Side-chain changes in a minibinder against a Eubacteriales FMN reductase-like protein

The site posed a problem of mixed chemistry. Its loops presented nonpolar side chains among backbone amides and carbonyls, with charged residues nearby, and covering such a surface risks taking water away from polar groups. The target was an NADPH-dependent FMN reductase-like domain-containing protein from Eubacteriales, and the binder was a helical design of 66 residues. Binding was never measured; all structures and outcomes were computed predictions.

Target sequence: MKVVAIYGSARKNGNGAALVERAISNFADKNPELKRYYLSDMDIKSCLGCFACRKKEMCVRKDDMNNLLQDMIESDFVIFSSPVYMYDASGDFRLMINRMYPMIGGEPGRYTKRHPGKKCMIIMTQGAPTIMFRGAGRNIKRIIKSFGFDVFGLVRLGFANEKEAAEKNKSVLRKIDRVCSKVMKSL

Starting binder: MSLELRILKEIARELYNNFGGEPLPSEEEDDEVYLAYIKKMLEATGAMDFDVLVQMVKDKVREAEQ

A model of the two together, with the target as the first chain:
Amino acid sequence: MKVVAIYGSARKNGNGAALVERAISNFADKNPELKRYYLSDMDIKSCLGCFACRKKEMCVRKDDMNNLLQDMIESDFVIFSSPVYMYDASGDFRLMINRMYPMIGGEPGRYTKRHPGKKCMIIMTQGAPTIMFRGAGRNIKRIIKSFGFDVFGLVRLGFANEKEAAEKNKSVLRKIDRVCSKVMKSL
Amino acid sequence: MSLELRILKEIARELYNNFGGEPLPSEEEDDEVYLAYIKKMLEATGAMDFDVLVQMVKDKVREAEQ
């Protein structure tokens, strides 16, 4: 079993990271090959818009995105996480997303998914209560699905600027465990 | 129940789930009671400015009514 965990926040000890670690802990008895990617530590350049990946099935840019993308393709499960900044995922997360075009084949209007059925979950945190900014989560889920992912759950935590918010929210922790349980049953 | 009260109840529950402390108001209470609870929880935790939260709630209600 191979699990890729992606941390879209620069806060390595923040609530988003705590929720990702909770999700990872659900797989402990499977002894997974675990890859942790902290996007803020990575050198990921902008997409050039060159469309070379349509022919080559890979990106022609060489940077830290190459290993991340290959690990996603080879994985059994991907844990995506990002804070909500300015009504969207973090800049680092969006930069990663913009470099994921190699997962899409075909032509505009007739796109194909090169790796259909990849399993994932999405974790998003925000300073405001979760009744706000629901569109950010829906948009990110839609984008992730377009790359061929099967999204087993979108888990959101509000009031997440305070340390320990994740640790105390039993409802959110139970939702993470339920999503991970569904993933394990599907493998 | 009004849209505003529904929103306030969700916010109060989230604050309680994150931080504990004073028990949630009864489901029978009105928006004034829920606002007072939220204000108390935000003052105790520092999680967010109360006036900013109130404005966000008003904006969300206004958007839904248009």

In binder helix 1, I7 lay against target I131, E10 formed a salt bridge with target R134, and I11, L15 and F19 gathered around target F159. Binder E14 hydrogen-bonded to target T130 and G158, and binder N18 to target G158 and N169. The binder's loop residues A47 and M48 also met target F159. In helix 3, L53 touched target P129 and F159, while M56 and K60 together covered target A128, I131, M132 and F133. Each trial changed the running best, which was initially this design.

Trial 1. F19E with L53F rendered the binder far less potent in predicted binding. Binder F19 had rested on target F159, E162 and A165, and L53 on target P129 and F159. The variant could not be placed reliably, so its contacts were unknown. A carboxylate near target E162 may have been repelled, or the new ring may have been too large, but neither change was tested alone.

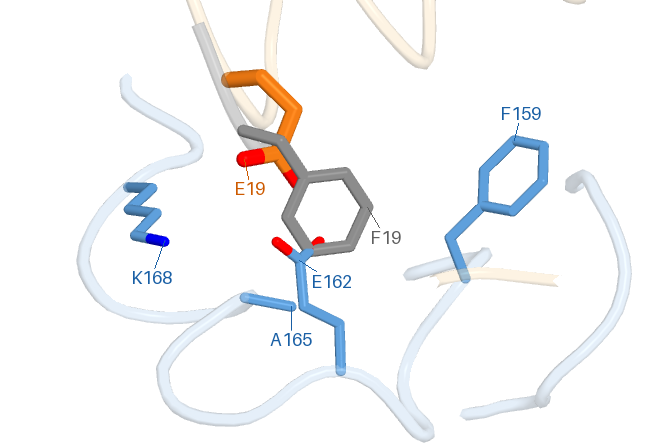
F19E near target F159, E162, A165 and K168, with the old side chain in gray, the new one in orange and target residues in blue. Each close-up shows one of several predicted models, with close polar atoms joined by dashes; the text counts only contacts that most of the models share.

Trial 2. F19L: essentially no change in predicted binding. Leucine still touched target E162 but no longer reached F159 or A165, and binder E14 and N18 lost some packing against target G158 and A165, respectively. The aromatic ring therefore appeared dispensable when a sizeable nonpolar side chain replaced it. The change was not kept.

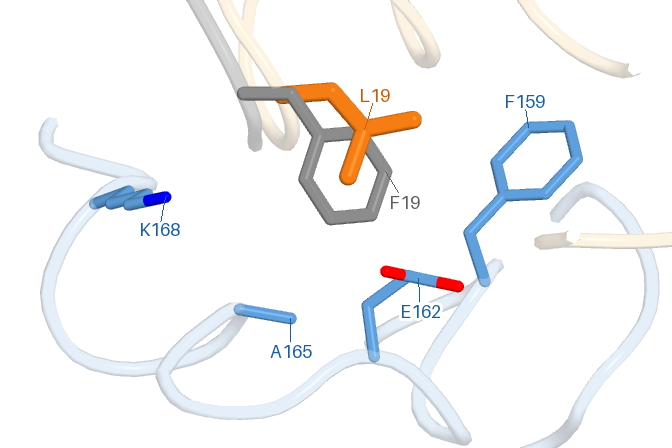
F19L beside target F159, E162, A165 and K168.

Trial 3. There was reason to expect that I11L with K60F made binding weaker. Binder position 11 stayed on target P129 but exchanged F159 for I131. At position 60, phenylalanine retained target M132 and lost the lysine's packing and hydrogen bond with I131; binder M56 also left target F133. Either change could have been responsible, and the pair was dropped.

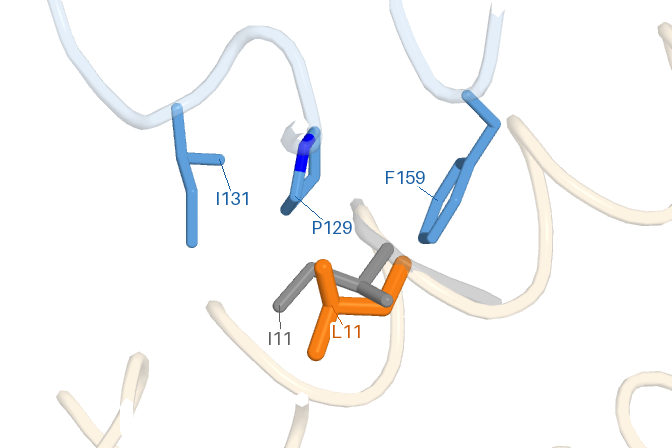
I11L with target P129, I131 and F159.

Trial 4. N18D rendered the binder less potent in modelled binding. Aspartate still hydrogen-bonded to target N169 but lost the asparagine's bond to the G158 backbone and its contact with A165. Binder E14 also parted from target G158, and I11 from target F159. Unlike an amide, a carboxylate cannot donate a hydrogen bond, which may have made it a poor neighbour for this loop's carbonyls.

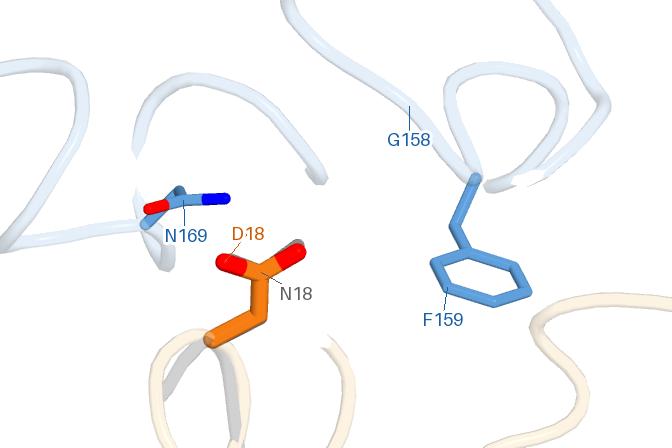
N18D with target G158, F159 and N169, the old binder superimposed on the new pose.

Trial 5. K60A: a worse binder by prediction. Lysine had lain along target I131 and M132 and hydrogen-bonded to the I131 backbone, whereas alanine reached only M132. Elsewhere, binder N18 lost target A165, and L53 lost target P129. A methyl group was probably too short to cover this nonpolar patch as the lysine's hydrocarbon stem had done.

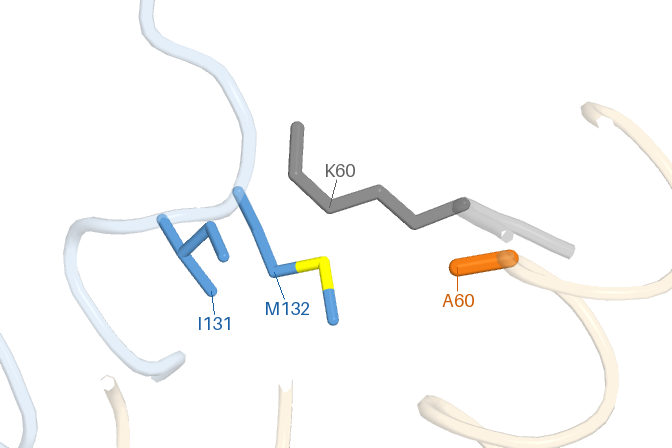
K60A next to target I131 and M132.

Trial 6. L15Y with N18H was expected to make binding far weaker. Tyrosine met target F159, as leucine had. Histidine retained target A165 and the hydrogen bond to N169, but not the bond to the G158 backbone. Binder I11 and L53 both lost target F159, suggesting that added bulk disturbed the fit around that ring, although the share due to each change was unresolved.

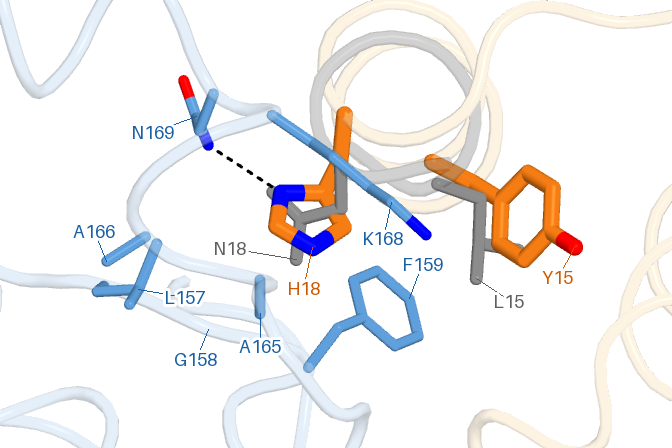
N18H and L15Y among target residues including G158, F159, A165 and N169.

Trial 7. I11V left the binder neither clearly more nor less potent in predicted binding. Valine, which is also branched at the beta carbon but is one carbon smaller, preserved the contacts with target P129 and F159. Binder L53 lost target F159 at no evident cost. The starting design remained the running best.

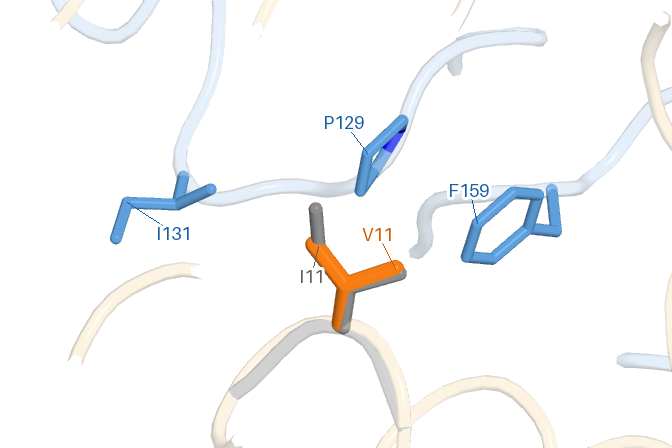
I11V alongside target P129, I131 and F159.

Trial 8. A47H with L53Y: a far worse binder, as computed. Binder A47 and L53 had both touched target F159, with L53 also on P129, and the variant yielded no trustworthy bound arrangement. As in trial 1, an aromatic residue at position 53 accompanied a large setback. Crowding there was plausible, but a second change confounded both trials.

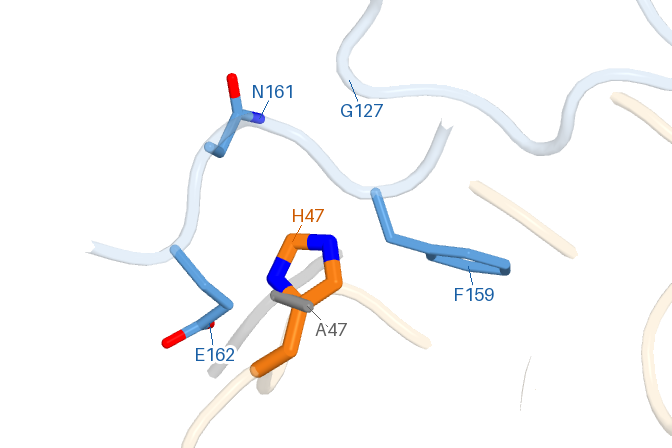
A47H near target G127, F159, N161 and E162.

Trial 9. There was reason to expect weaker binding from E10T with F19V. Threonine replaced the salt bridge to target R134 with a contact on target I131. Valine kept target E162 but gave up F159 and A165. Leucine had shed the same contacts harmlessly in trial 2, which cast some suspicion on E10T, though valine's smaller size and poorer fit to helices could also have mattered.

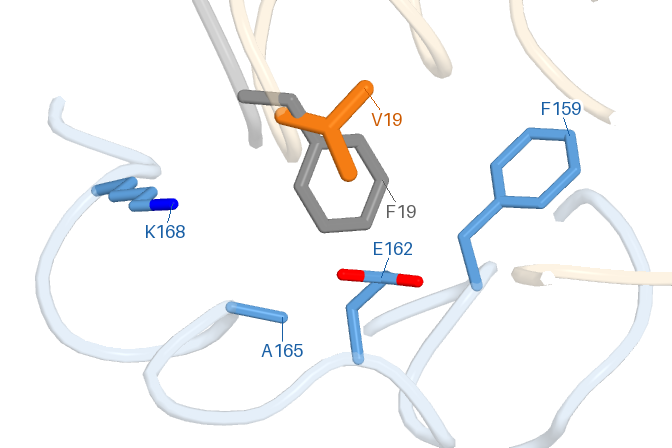
F19V with target F159, E162, A165 and K168.

Trial 10. N17D left the binder's predicted potency about the same. Asparagine and aspartate alike only grazed target K168, N169 and S171, so the added charge apparently found no firm partner. Binder A47 gained a contact with target E162, while N18 lost its contact with target A165. The change was not retained.

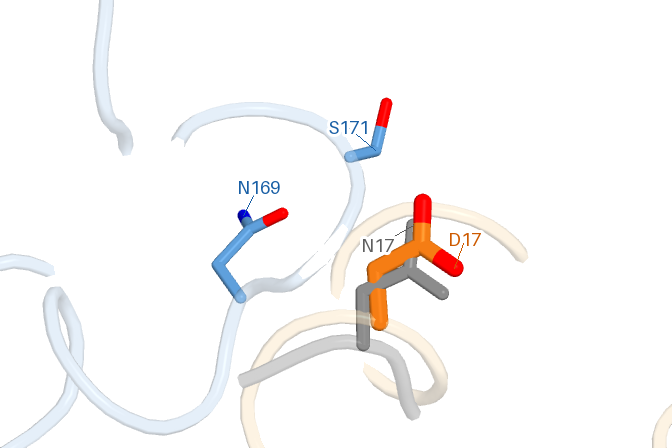
N17D beside target N169 and S171.

Trial 11. I11V with N18G: a better binder by prediction, and the new running best. Binder N18 had engaged target G158, A165 and N169, whereas glycine formed a main-chain hydrogen bond with the backbone of target K170. Binder F19 gained target K168, both F19 and V11 lost target F159, and E14 lost target G158. V11 stayed on target P129. Because I11V alone had been neutral, the gain probably came from N18G, perhaps because removing the side chain let the two backbones approach.

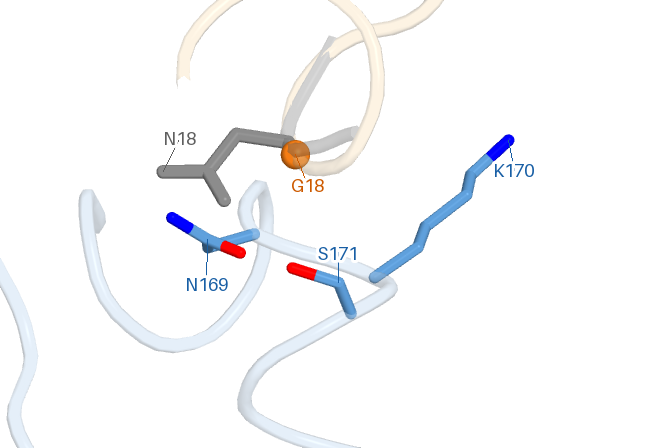
N18G with target N169, K170 and S171, the old binder overlaid on the new pose.

Trial 12. G18Q was expected to make binding weaker than in the running best. Glutamine hydrogen-bonded to target N169 and to the backbones of G158 and F159, and binder F19 and M56 gained packing, but the backbone bond to target K170 disappeared. The richer set of contacts apparently did not compensate for the close approach that glycine allowed, and G18 stayed.

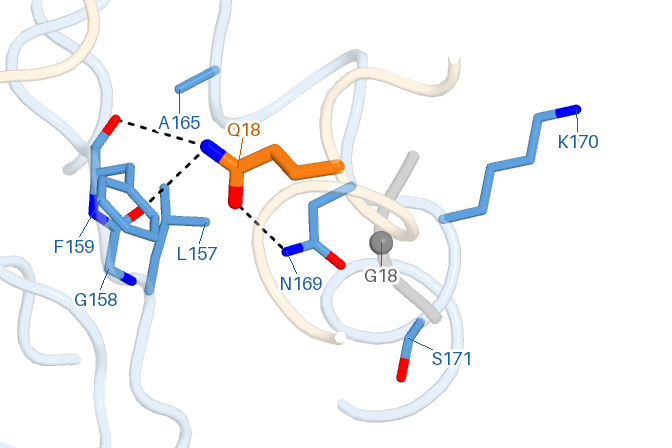
G18Q among target residues including G158, F159, N169 and K170.

Trial 13. E14S with G18D rendered the binder far less potent in computed binding. Binder E14 had lain across target P129, T130 and F159, hydrogen-bonding to both the side chain and backbone of T130, while G18 had bonded to target K170. No dependable complex emerged for the variant. Serine was probably too short to replace glutamate, and aspartate at position 18 had already fared poorly, so both may have contributed.

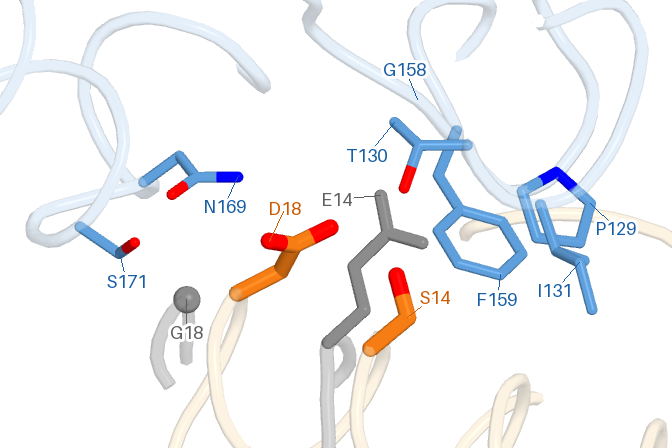
E14S and G18D with target residues including P129, T130, F159 and N169.

Trial 14. K60F: a better binder as modelled, carried forward with V11 and G18. In the running best, lysine had touched only target M132; phenylalanine covered both I131 and M132, and binder M56 also gained M132. A broad nonpolar ring plausibly suited these side chains, and the design improved despite losing the salt bridge from binder E10 to target R134. The setback in trial 3 may thus have reflected I11L, or the earlier setting in which lysine still bonded to target I131.

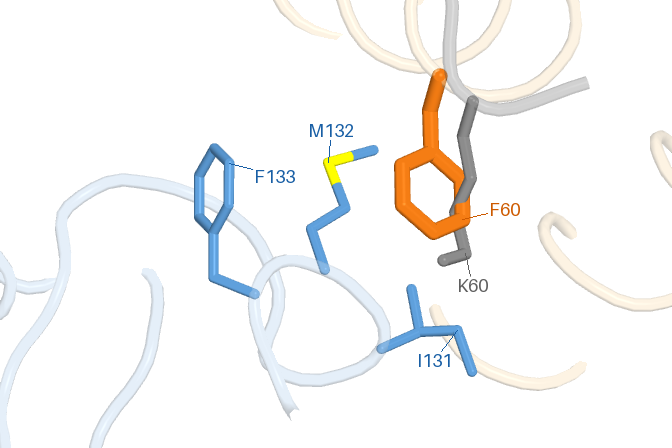
K60F next to target I131, M132 and F133.

Trial 15. There was reason to expect that E63D made binding neither appreciably stronger nor weaker. Glutamate had only brushed target Y87, and the shorter aspartate made no lasting contact with the target. This position near the binder's C terminus seemed peripheral, and E63 was retained.

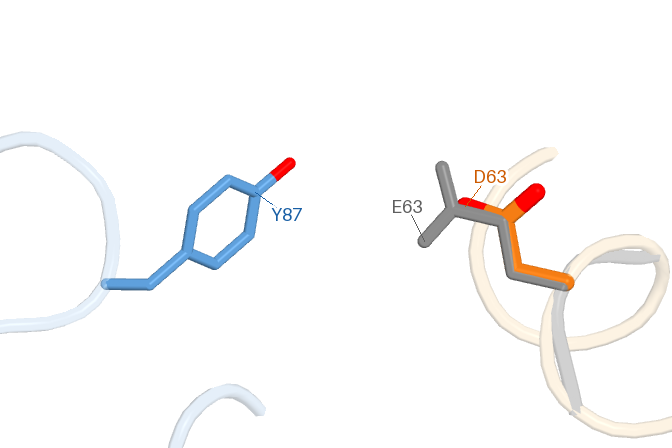
E63D near target Y87.

Trial 16. G18Q, now in the presence of F60, rendered the binder far less potent in predicted binding. Glutamine again hydrogen-bonded to target G158, F159 and N169 at the expense of the K170 bond. Binder N17 also lost a backbone-to-backbone bond with target S171, which may explain the larger penalty. New contacts from binder E14 to target G158 and from F19 to target E162 did not make up the loss.

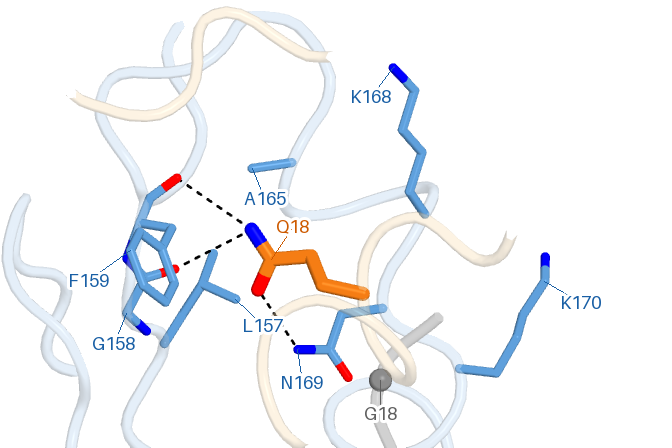
G18Q with target residues including G158, F159, K168, N169 and K170.

The best design overall came from trial 14 and carried I11V, N18G and K60F. It was predicted to bind far better than the starting design, and its interface was modelled with confidence.

Final binder: MSLELRILKEVARELYNGFGGEPLPSEEEDDEVYLAYIKKMLEATGAMDFDVLVQMVKDFVREAEQ

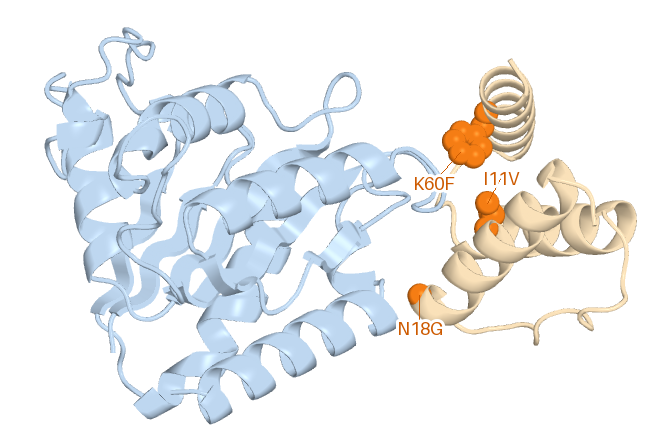
The final complex, with the target in pale blue, the binder in pale orange and side chains that differ from the start as orange spheres.

Taken together, the predictions favored glycine at binder position 18, with the backbones of N17 and G18 bonded to those of target S171 and K170. In that setting they favored phenylalanine at position 60 over target I131 and M132, supported by binder M56. Binder L15, A47, M48 and L53 supplied nonpolar cover for target F159, and valine at position 11 sufficed against target P129. Glutamate at position 14 provided the hydrogen bonds to target T130, although it was never changed alone. Conservative changes at binder positions 17, 19 and 63 were tolerated, and the salt bridge to target R134 was not essential. The predictions argued against aspartate or glutamine at position 18 and alanine at position 60. Less certainly, because the evidence came from paired changes, they favored keeping position 14 long, position 19 nonpolar, and positions 15, 47 and 53 free of bulky rings.